The target was a pectate lyase superfamily domain-containing protein from flowering plants (Mesangiospermae), possibly one domain of it: NAVFYARSFADKGGAQLYVPKGRWLTGSFNLTSHLTLFLEKDAIIIGAEESSQWPIVEPLPSYGQGLDLPGPRHRSLINGYNLTDVVITGNNGLIDGQGSVWWDWLRSHELNHSRPHLVEFLYSEEIVISNLTFLNSPAWSIHPVYCSNVKVHNVTIKTLLDAPLTDGIVPG

The starting design was a 79-residue minibinder: SGDRFELTEIERDGERWYRLRNVRDNSGSVFEFRLGDDEEKDELWVKIDADVASTRLWDAAMPVIQELLAALAAARRAR

Predicted structure:
């Protein structure tokens, strides 16, 4: 309901989806244009550990081999497709990917599709991501592809050093 | 890749951070890295301030970040 209502006000100056203090478990979901997602202090969005909550989608054209595996991939937690004027920000709120289950699956060769990311924008523009902490992403925390005018400031990522960042071809 | 990155050490509030800056463009985009305080956990903290006109900065930075992480982990274990 909130997302649908927010889209109705987009032409009139945008809308805000406010995430209050608390722990909010969710699977993969989509944003809309002209939307501000605001995470309050002590607000935590938590990615579900069940891989079925992260649907399988077609691979990106720029990633011919995929991150971990060729072919279809898991959709990221928070997504934008063909959007404009989107802000994800907060009072230093937290997005927790619960990445350890994904890292374990990758290490044990039990992963059937490439790992998801936390925040992903495709074919989008005028994006601001700020004043947030990302914790233990399954792969990368912020993944803009085919986007323009993306600004990221005052963002902190916390993870484990030995968490697998990729399994495949990586320069360097 | 076609990007060049400059690695420098900086100090912030008494803690040593490593700053990665893309010297090919003067956008002011930076990634800063720090090992977490708990030496029994290999935690990595990354701070990002970037103004990106395109999406290529993220893709170009990943390989450099991964190589830096390996170097930091090896240096910490050697102590």
């Amino acid at each position: 309901n909130a997302v649908f209502y927010a889209r109705s006000f987009a032409d009139k100056g945008g809308a805000q989806l406010y995430v209050p203090k608390g722990r909010w478990l969710t699977g993969s979901f989509n944003l809309t244009s002209h939307l501000t997602l605001f995470l309050e202090k002590d607000a935590i969005i938590i990615g579900a550990e069940e891989s079925s909550q992260w649907p399988i989608v077609e691979p990106l054209p720029s990633y011919g081999q995929g991150l971990d595996l060729p072919g279809p991939r898991h959709r990221s937690l928070i997504n934008g497709y063909n959007l404009t004027d989107v802000v994800i920000t907060g009072n230093n709120g937290l997005i927790d990917g619960q990445g350890s289950v994904w890292w374990d699956w990758l290490r044990s060769h039990e992963l059937n599709h490439s790992r998801p990311h936390l925040v992903e924008f495709l074919y989008s523009e005028e994006i601001v991501i700020s004043n947030l902490t990302f914790l233990n992403s399954p792969a990368w925390s912020i993944h803009p592809v085919y986007c323009s005018n993306v600004k990221v400031h005052n963002v902190t990522i916390k993870t484990l050093l030995d968490a697998p960042l990729t399994d495949g071809i990586v320069p360097g | 890749s076609g990007d060049r990155f400059e690695l420098t050490e900086i100090e912030r509030d008494g803690e040593r951070w490593y700053r990665l800056r893309n010297v090919r463009d003067n956008s002011g985009s930076v990634f800063e890295f720090r090992l977490g305080d708990d030496e029994e956990k290999d935690e990595l903290w990354v701070k990002i301030d970037a103004d990106v006109a395109s999406t290529r900065l993220w893709d170009a930075a990943m390989p450099v970040i991964q190589e830096l992480l390996a170097a930091l982990a090896a240096a910490r274990r050697a102590r």

The site centred on a target strand running from V150 to L160. The binder's fourth strand lay alongside it, with binder residues 42, 44, 46, 48 and 50 forming a ladder of backbone hydrogen bonds. The binder's helix rested T55 and W58 on target P144, and L69 on target L161. Binding was never measured, and every structure and outcome here was computed. Each variant was made from the incumbent, the best design so far, and compared with it.

## Variant 1: K41→R

K41→R was predicted to be tolerated, with no real gain. This loop lysine had no steady contact, whereas arginine lay against target L160, and binder E43 gained a salt bridge to target K158. Binder L44 and I48, however, lost their packing on target L161 and I157, so the changes may have cancelled. Lysine was kept.

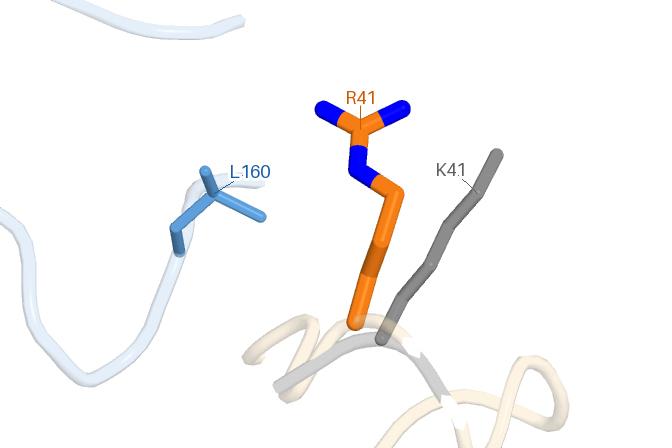
K41→R beside target L160, with the old side chain gray, the new one orange and the target blue. The close-ups each come from a single predicted structure, whose polar contacts are dashed; the description keeps to bonds found in a majority of the models.

## Variant 2: K47→L

With K47→L, in the pairing strand, predicted affinity was higher. Lysine had hydrogen-bonded to target N154, and leucine packed against the same residue instead. A less flexible side chain, with no charge to desolvate, may have been the cheaper way to cover this asparagine. The variant became the incumbent.

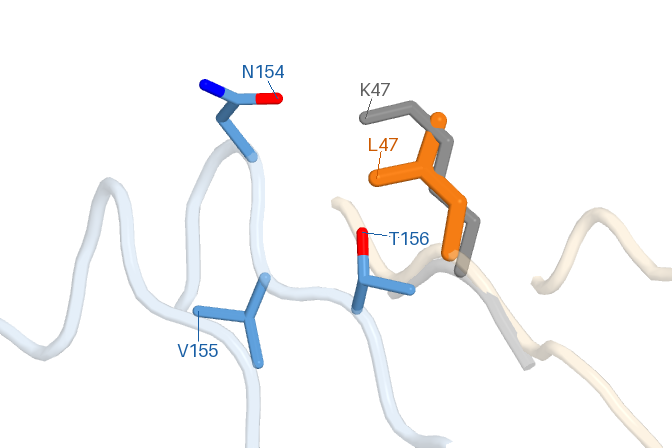
K47→L with target N154, V155 and T156.

## Variant 3: D51→P

D51→P was predicted to be advantageous and was carried forward. In the loop just past the strand, aspartate had only brushed target V150, K151 and H153, and proline was equally light on V150, K151 and V152. Binder Q66 also left target L165. These contacts did not explain the gain, but proline restricts the backbone and may have held the loop in a useful shape.

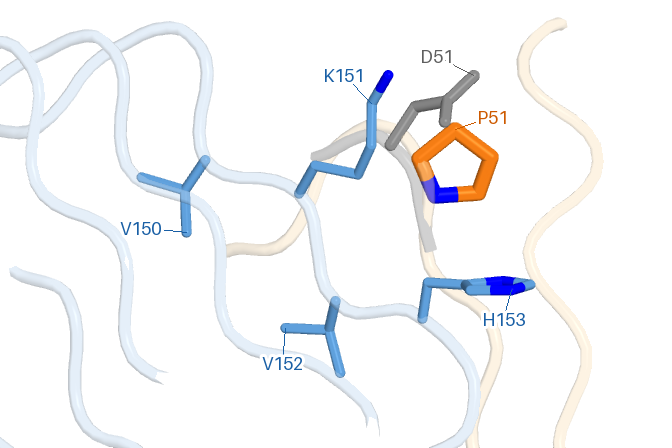
D51→P near target V150, K151, V152 and H153.

## Variant 4: T55→L

Predicted affinity was much lower with T55→L, which was discarded. In the incumbent's helix, threonine had packed on target H143 and hydrogen-bonded to the backbone of P144. Leucine, lacking a hydroxyl, sat on target V150 and V152 instead. Binder A53 lost its packing on both valines and its backbone bond to V150, suggesting that the larger side chain had displaced the loop.

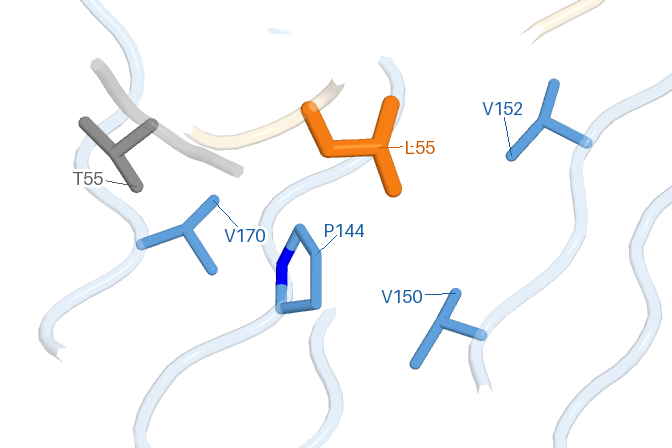
T55→L with target P144, V150, V152 and V170, the old binder laid onto the new pose.

## Variant 5: L44→Q

L44→Q was predicted to be harmful. Glutamine kept the strand's backbone bond to target T159 and still touched L161, but gave up leucine's packing on T159. The binder shifted, its W45 leaving target K158 and its A53 leaving V150 and V152. A polar amide was probably a poorer fit for this largely nonpolar patch, and leucine stayed.

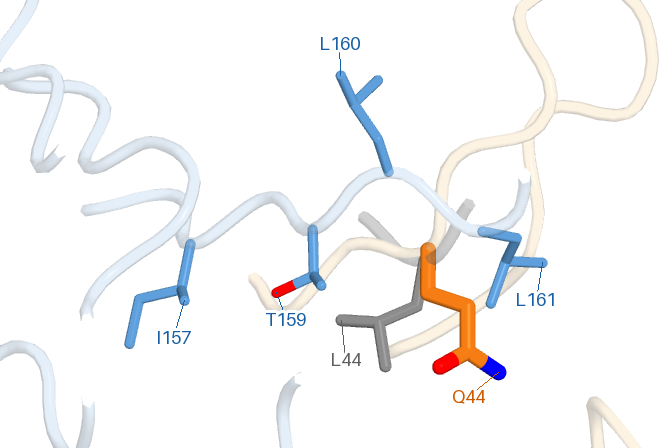
L44→Q among target I157, T159, L160 and L161.

## Variant 6: P51→M

P51→M was predicted to be severely damaging. Proline had only grazed target V150, K151 and V152, yet with methionine the binder could no longer be placed reliably. As with aspartate, the result suggested that backbone restraint mattered more here than side-chain contact. Proline remained.

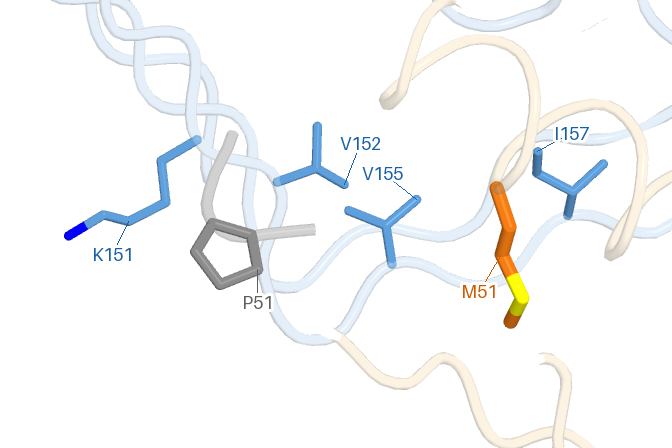
P51→M with target K151, V152, V155 and I157, the variant laid onto the earlier design's pose.

## Variant 7: E43→Q

For E43→Q, predicted affinity was far lower. This strand glutamate had made only glancing contact with target T159, L160 and L161, and glutamine still skimmed the first two, so the contacts left the drop unexplained. The two side chains are similar in shape, which pointed to the lost charge, perhaps an attraction to target K158. The incumbent kept glutamate.

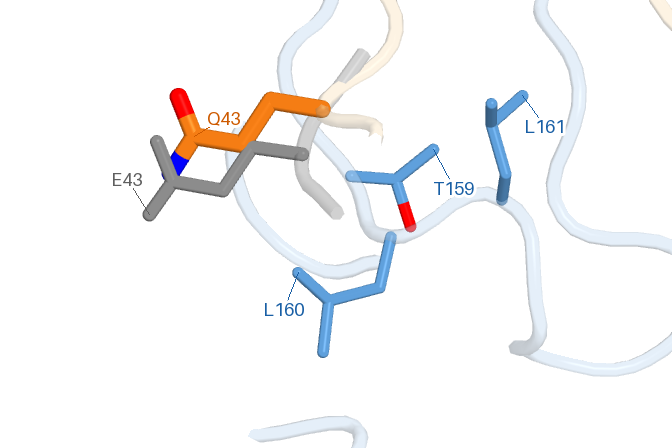
E43→Q beside target T159, L160 and L161.

## Variant 8: W58→F

W58→F, in the helix, was predicted to be helpful and gave a new incumbent. Tryptophan had packed on target W140, I142 and V152 and hydrogen-bonded to the backbone of I142. Phenylalanine kept only the packing on W140 and I142, while binder T55 gained contact with W140. The smaller ring may have let the helix settle more comfortably, outweighing the lost bond.

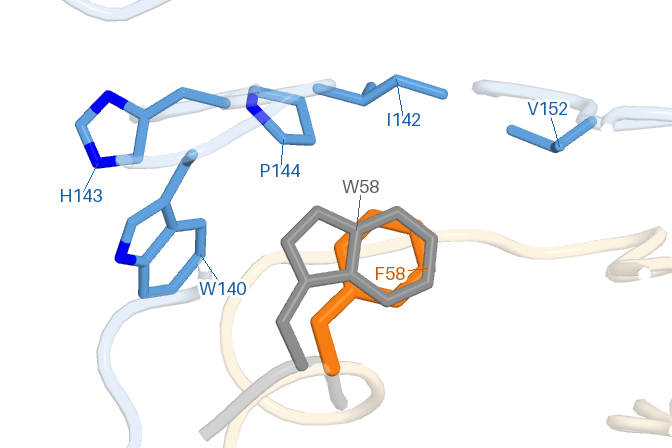
W58→F with target W140, I142, H143, P144 and V152.

## Variant 9: L47→K

Predicted affinity was lower with L47→K, and leucine was retained. The mutation restored the original lysine, along with its hydrogen bond to target N154, at the expense of leucine's packing. The preference for nonpolar contact at this strand position therefore held with P51 and F58 in place.

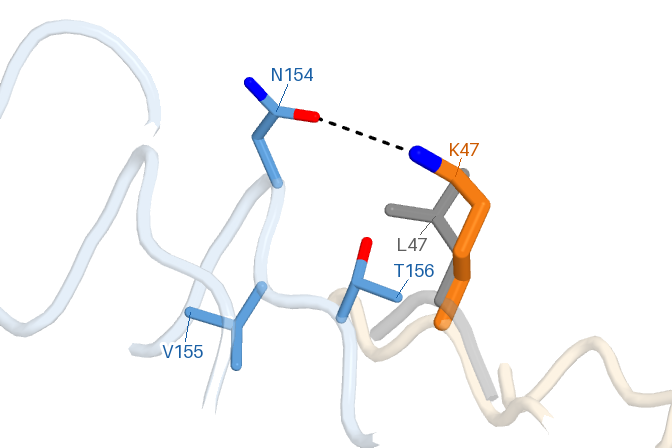
L47→K with target N154, V155 and T156.

## Variant 10: P63→A

P63→A was predicted to be harmless, though it brought no improvement. Neither residue made steady contact with the target from this helix position, and binder F58 lost its packing on target W140 at no evident cost. Alanine generally suits helices better than proline, but that made no discernible difference here, and the incumbent stood.

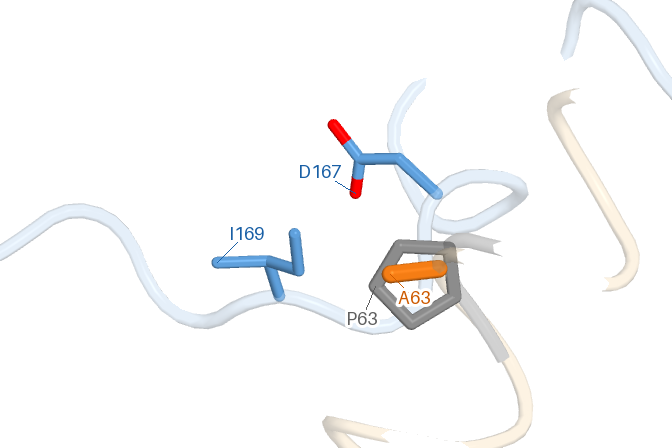
P63→A shown with target D167 and I169.

## Variant 11: L47→Y

L47→Y was predicted to be damaging and was not adopted. Tyrosine packed on target N154 just as leucine had, so the contacts alone did not separate them. Taken with lysine, the result suggested that this position suited a compact aliphatic side chain better than either a long charged one or a bulky ring.

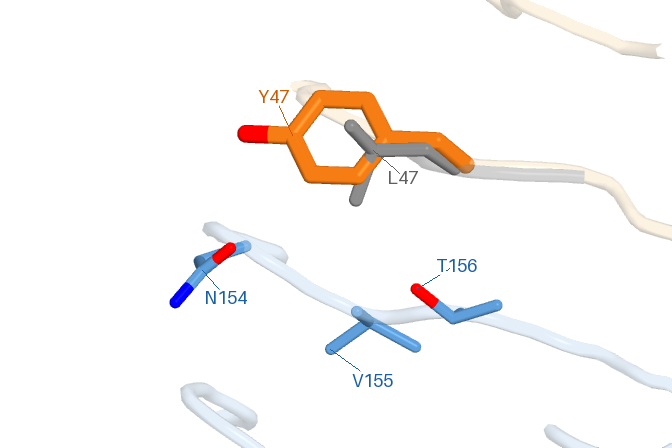
L47→Y with target N154, V155 and T156.

## Variant 12: D49→L

With D49→L, predicted affinity was much lower. Near the end of the strand, aspartate had hydrogen-bonded to the backbone of target N154. A leucine side chain cannot do so, and the variant had no dependable binding arrangement. The carboxylate may have fixed the alignment of the two strands by satisfying an exposed backbone amide. Aspartate was kept.

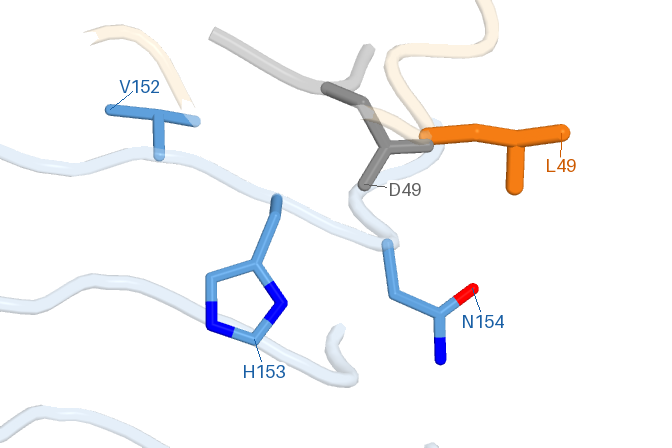
D49→L near target V152, H153 and N154.

## Variant 13: S54→T

S54→T left predicted affinity essentially unchanged. Both residues made only fleeting contact with target P144 from the loop before the helix. Threonine preserved the hydroxyl, and its extra methyl apparently neither helped nor intruded. Serine stayed.

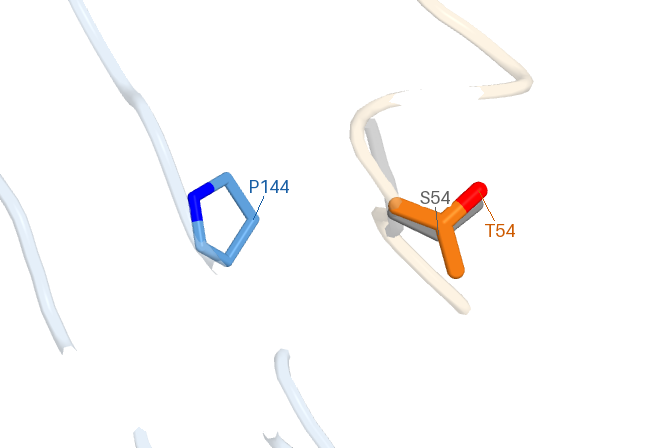
S54→T beside target P144.

## Variant 14: A50→Y

A50→Y was predicted to be very harmful and was set aside. Tyrosine kept the strand's backbone bond to target V152 and added packing on it, but the binder moved. Its helix gained contacts with target P144 and C147, while its L44 and W45 came off target T159 and K158, and its A53 lost the backbone bond to V150. The ring probably needed more room than the original arrangement allowed.

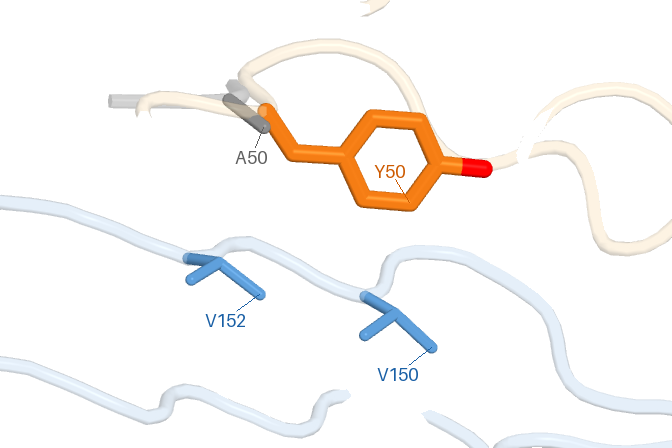
A50→Y with target V150 and V152.

## Variant 15: A73→T

Predicted affinity was far lower for A73→T. Alanine and threonine both made only marginal contact with target L161, so the interface offered no explanation. Threonine's branched side chain is less suited to a helix and may have disturbed the binder's own fold. The incumbent kept alanine.

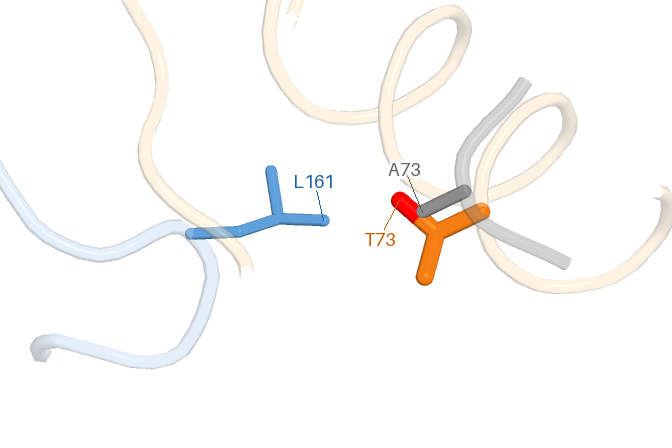
A73→T near target L161.

## Variant 16: V46→D

V46→D was predicted to be strongly damaging and was dropped. Valine had supplied a central rung of the ladder, its backbone bonded to target I157, whereas the aspartate variant could not be positioned with confidence. Aspartate is a poor strand former, and a charge beside the nonpolar isoleucine would probably have been costly too.

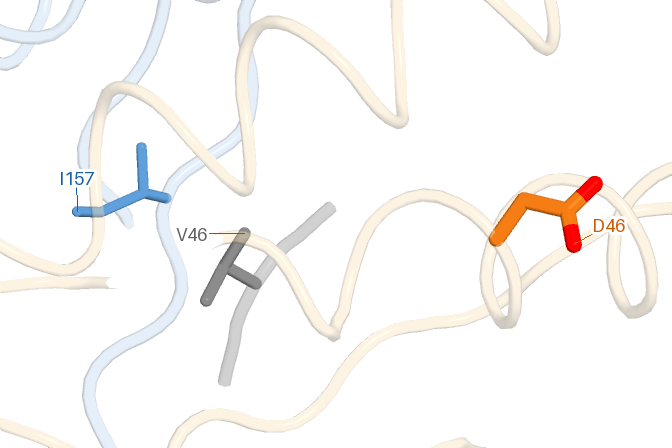
V46→D with target I157, the variant laid onto the earlier design's pose.

## The resulting design

The best design overall was variant 8, carrying K47→L/D51→P/W58→F. Its interface was modelled with confidence, and its predicted affinity was far higher than that of the starting design.

Its sequence was: SGDRFELTEIERDGERWYRLRNVRDNSGSVFEFRLGDDEEKDELWVLIDAPVASTRLFDAAMPVIQELLAALAAARRAR

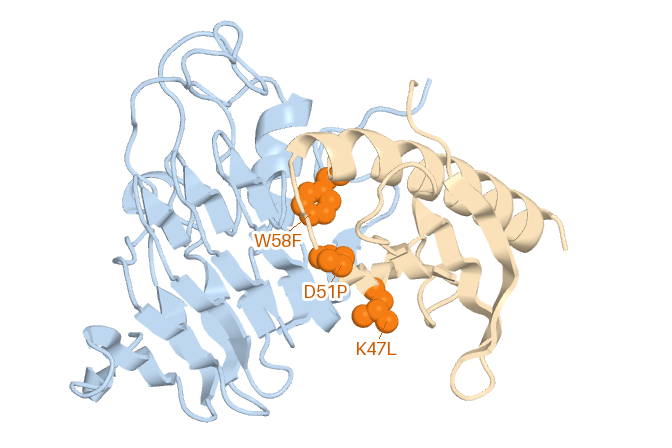
The whole final complex, with the target pale blue, the binder pale orange and the side chains that differ from the start as orange spheres.

## What the target wanted

The predictions favored a binder that paired backbone to backbone with target V150 to L161, through binder positions 42, 44, 46, 48, 50 and 53. Along this strand they preferred nonpolar residues at 44 and 46, leucine at 47 against target N154, and a small residue at 50. Binder I48, never varied, covered target V152 and I157. Acidic residues were favored at 43 and at 49, where aspartate bonded to the backbone of target N154.

Beyond the strand, the predictions favored proline at binder position 51, threonine at 55 to bond with the backbone of target P144, phenylalanine at 58 against target W140 and I142, and alanine at 73. Positions 41, 54 and 63 each accepted the one substitution tried. The changes to avoid were extra bulk at 50 or 55, polar side chains at 44 or 46, loss of either acid, and replacement of P51 or A73, even though those two hardly touched the target.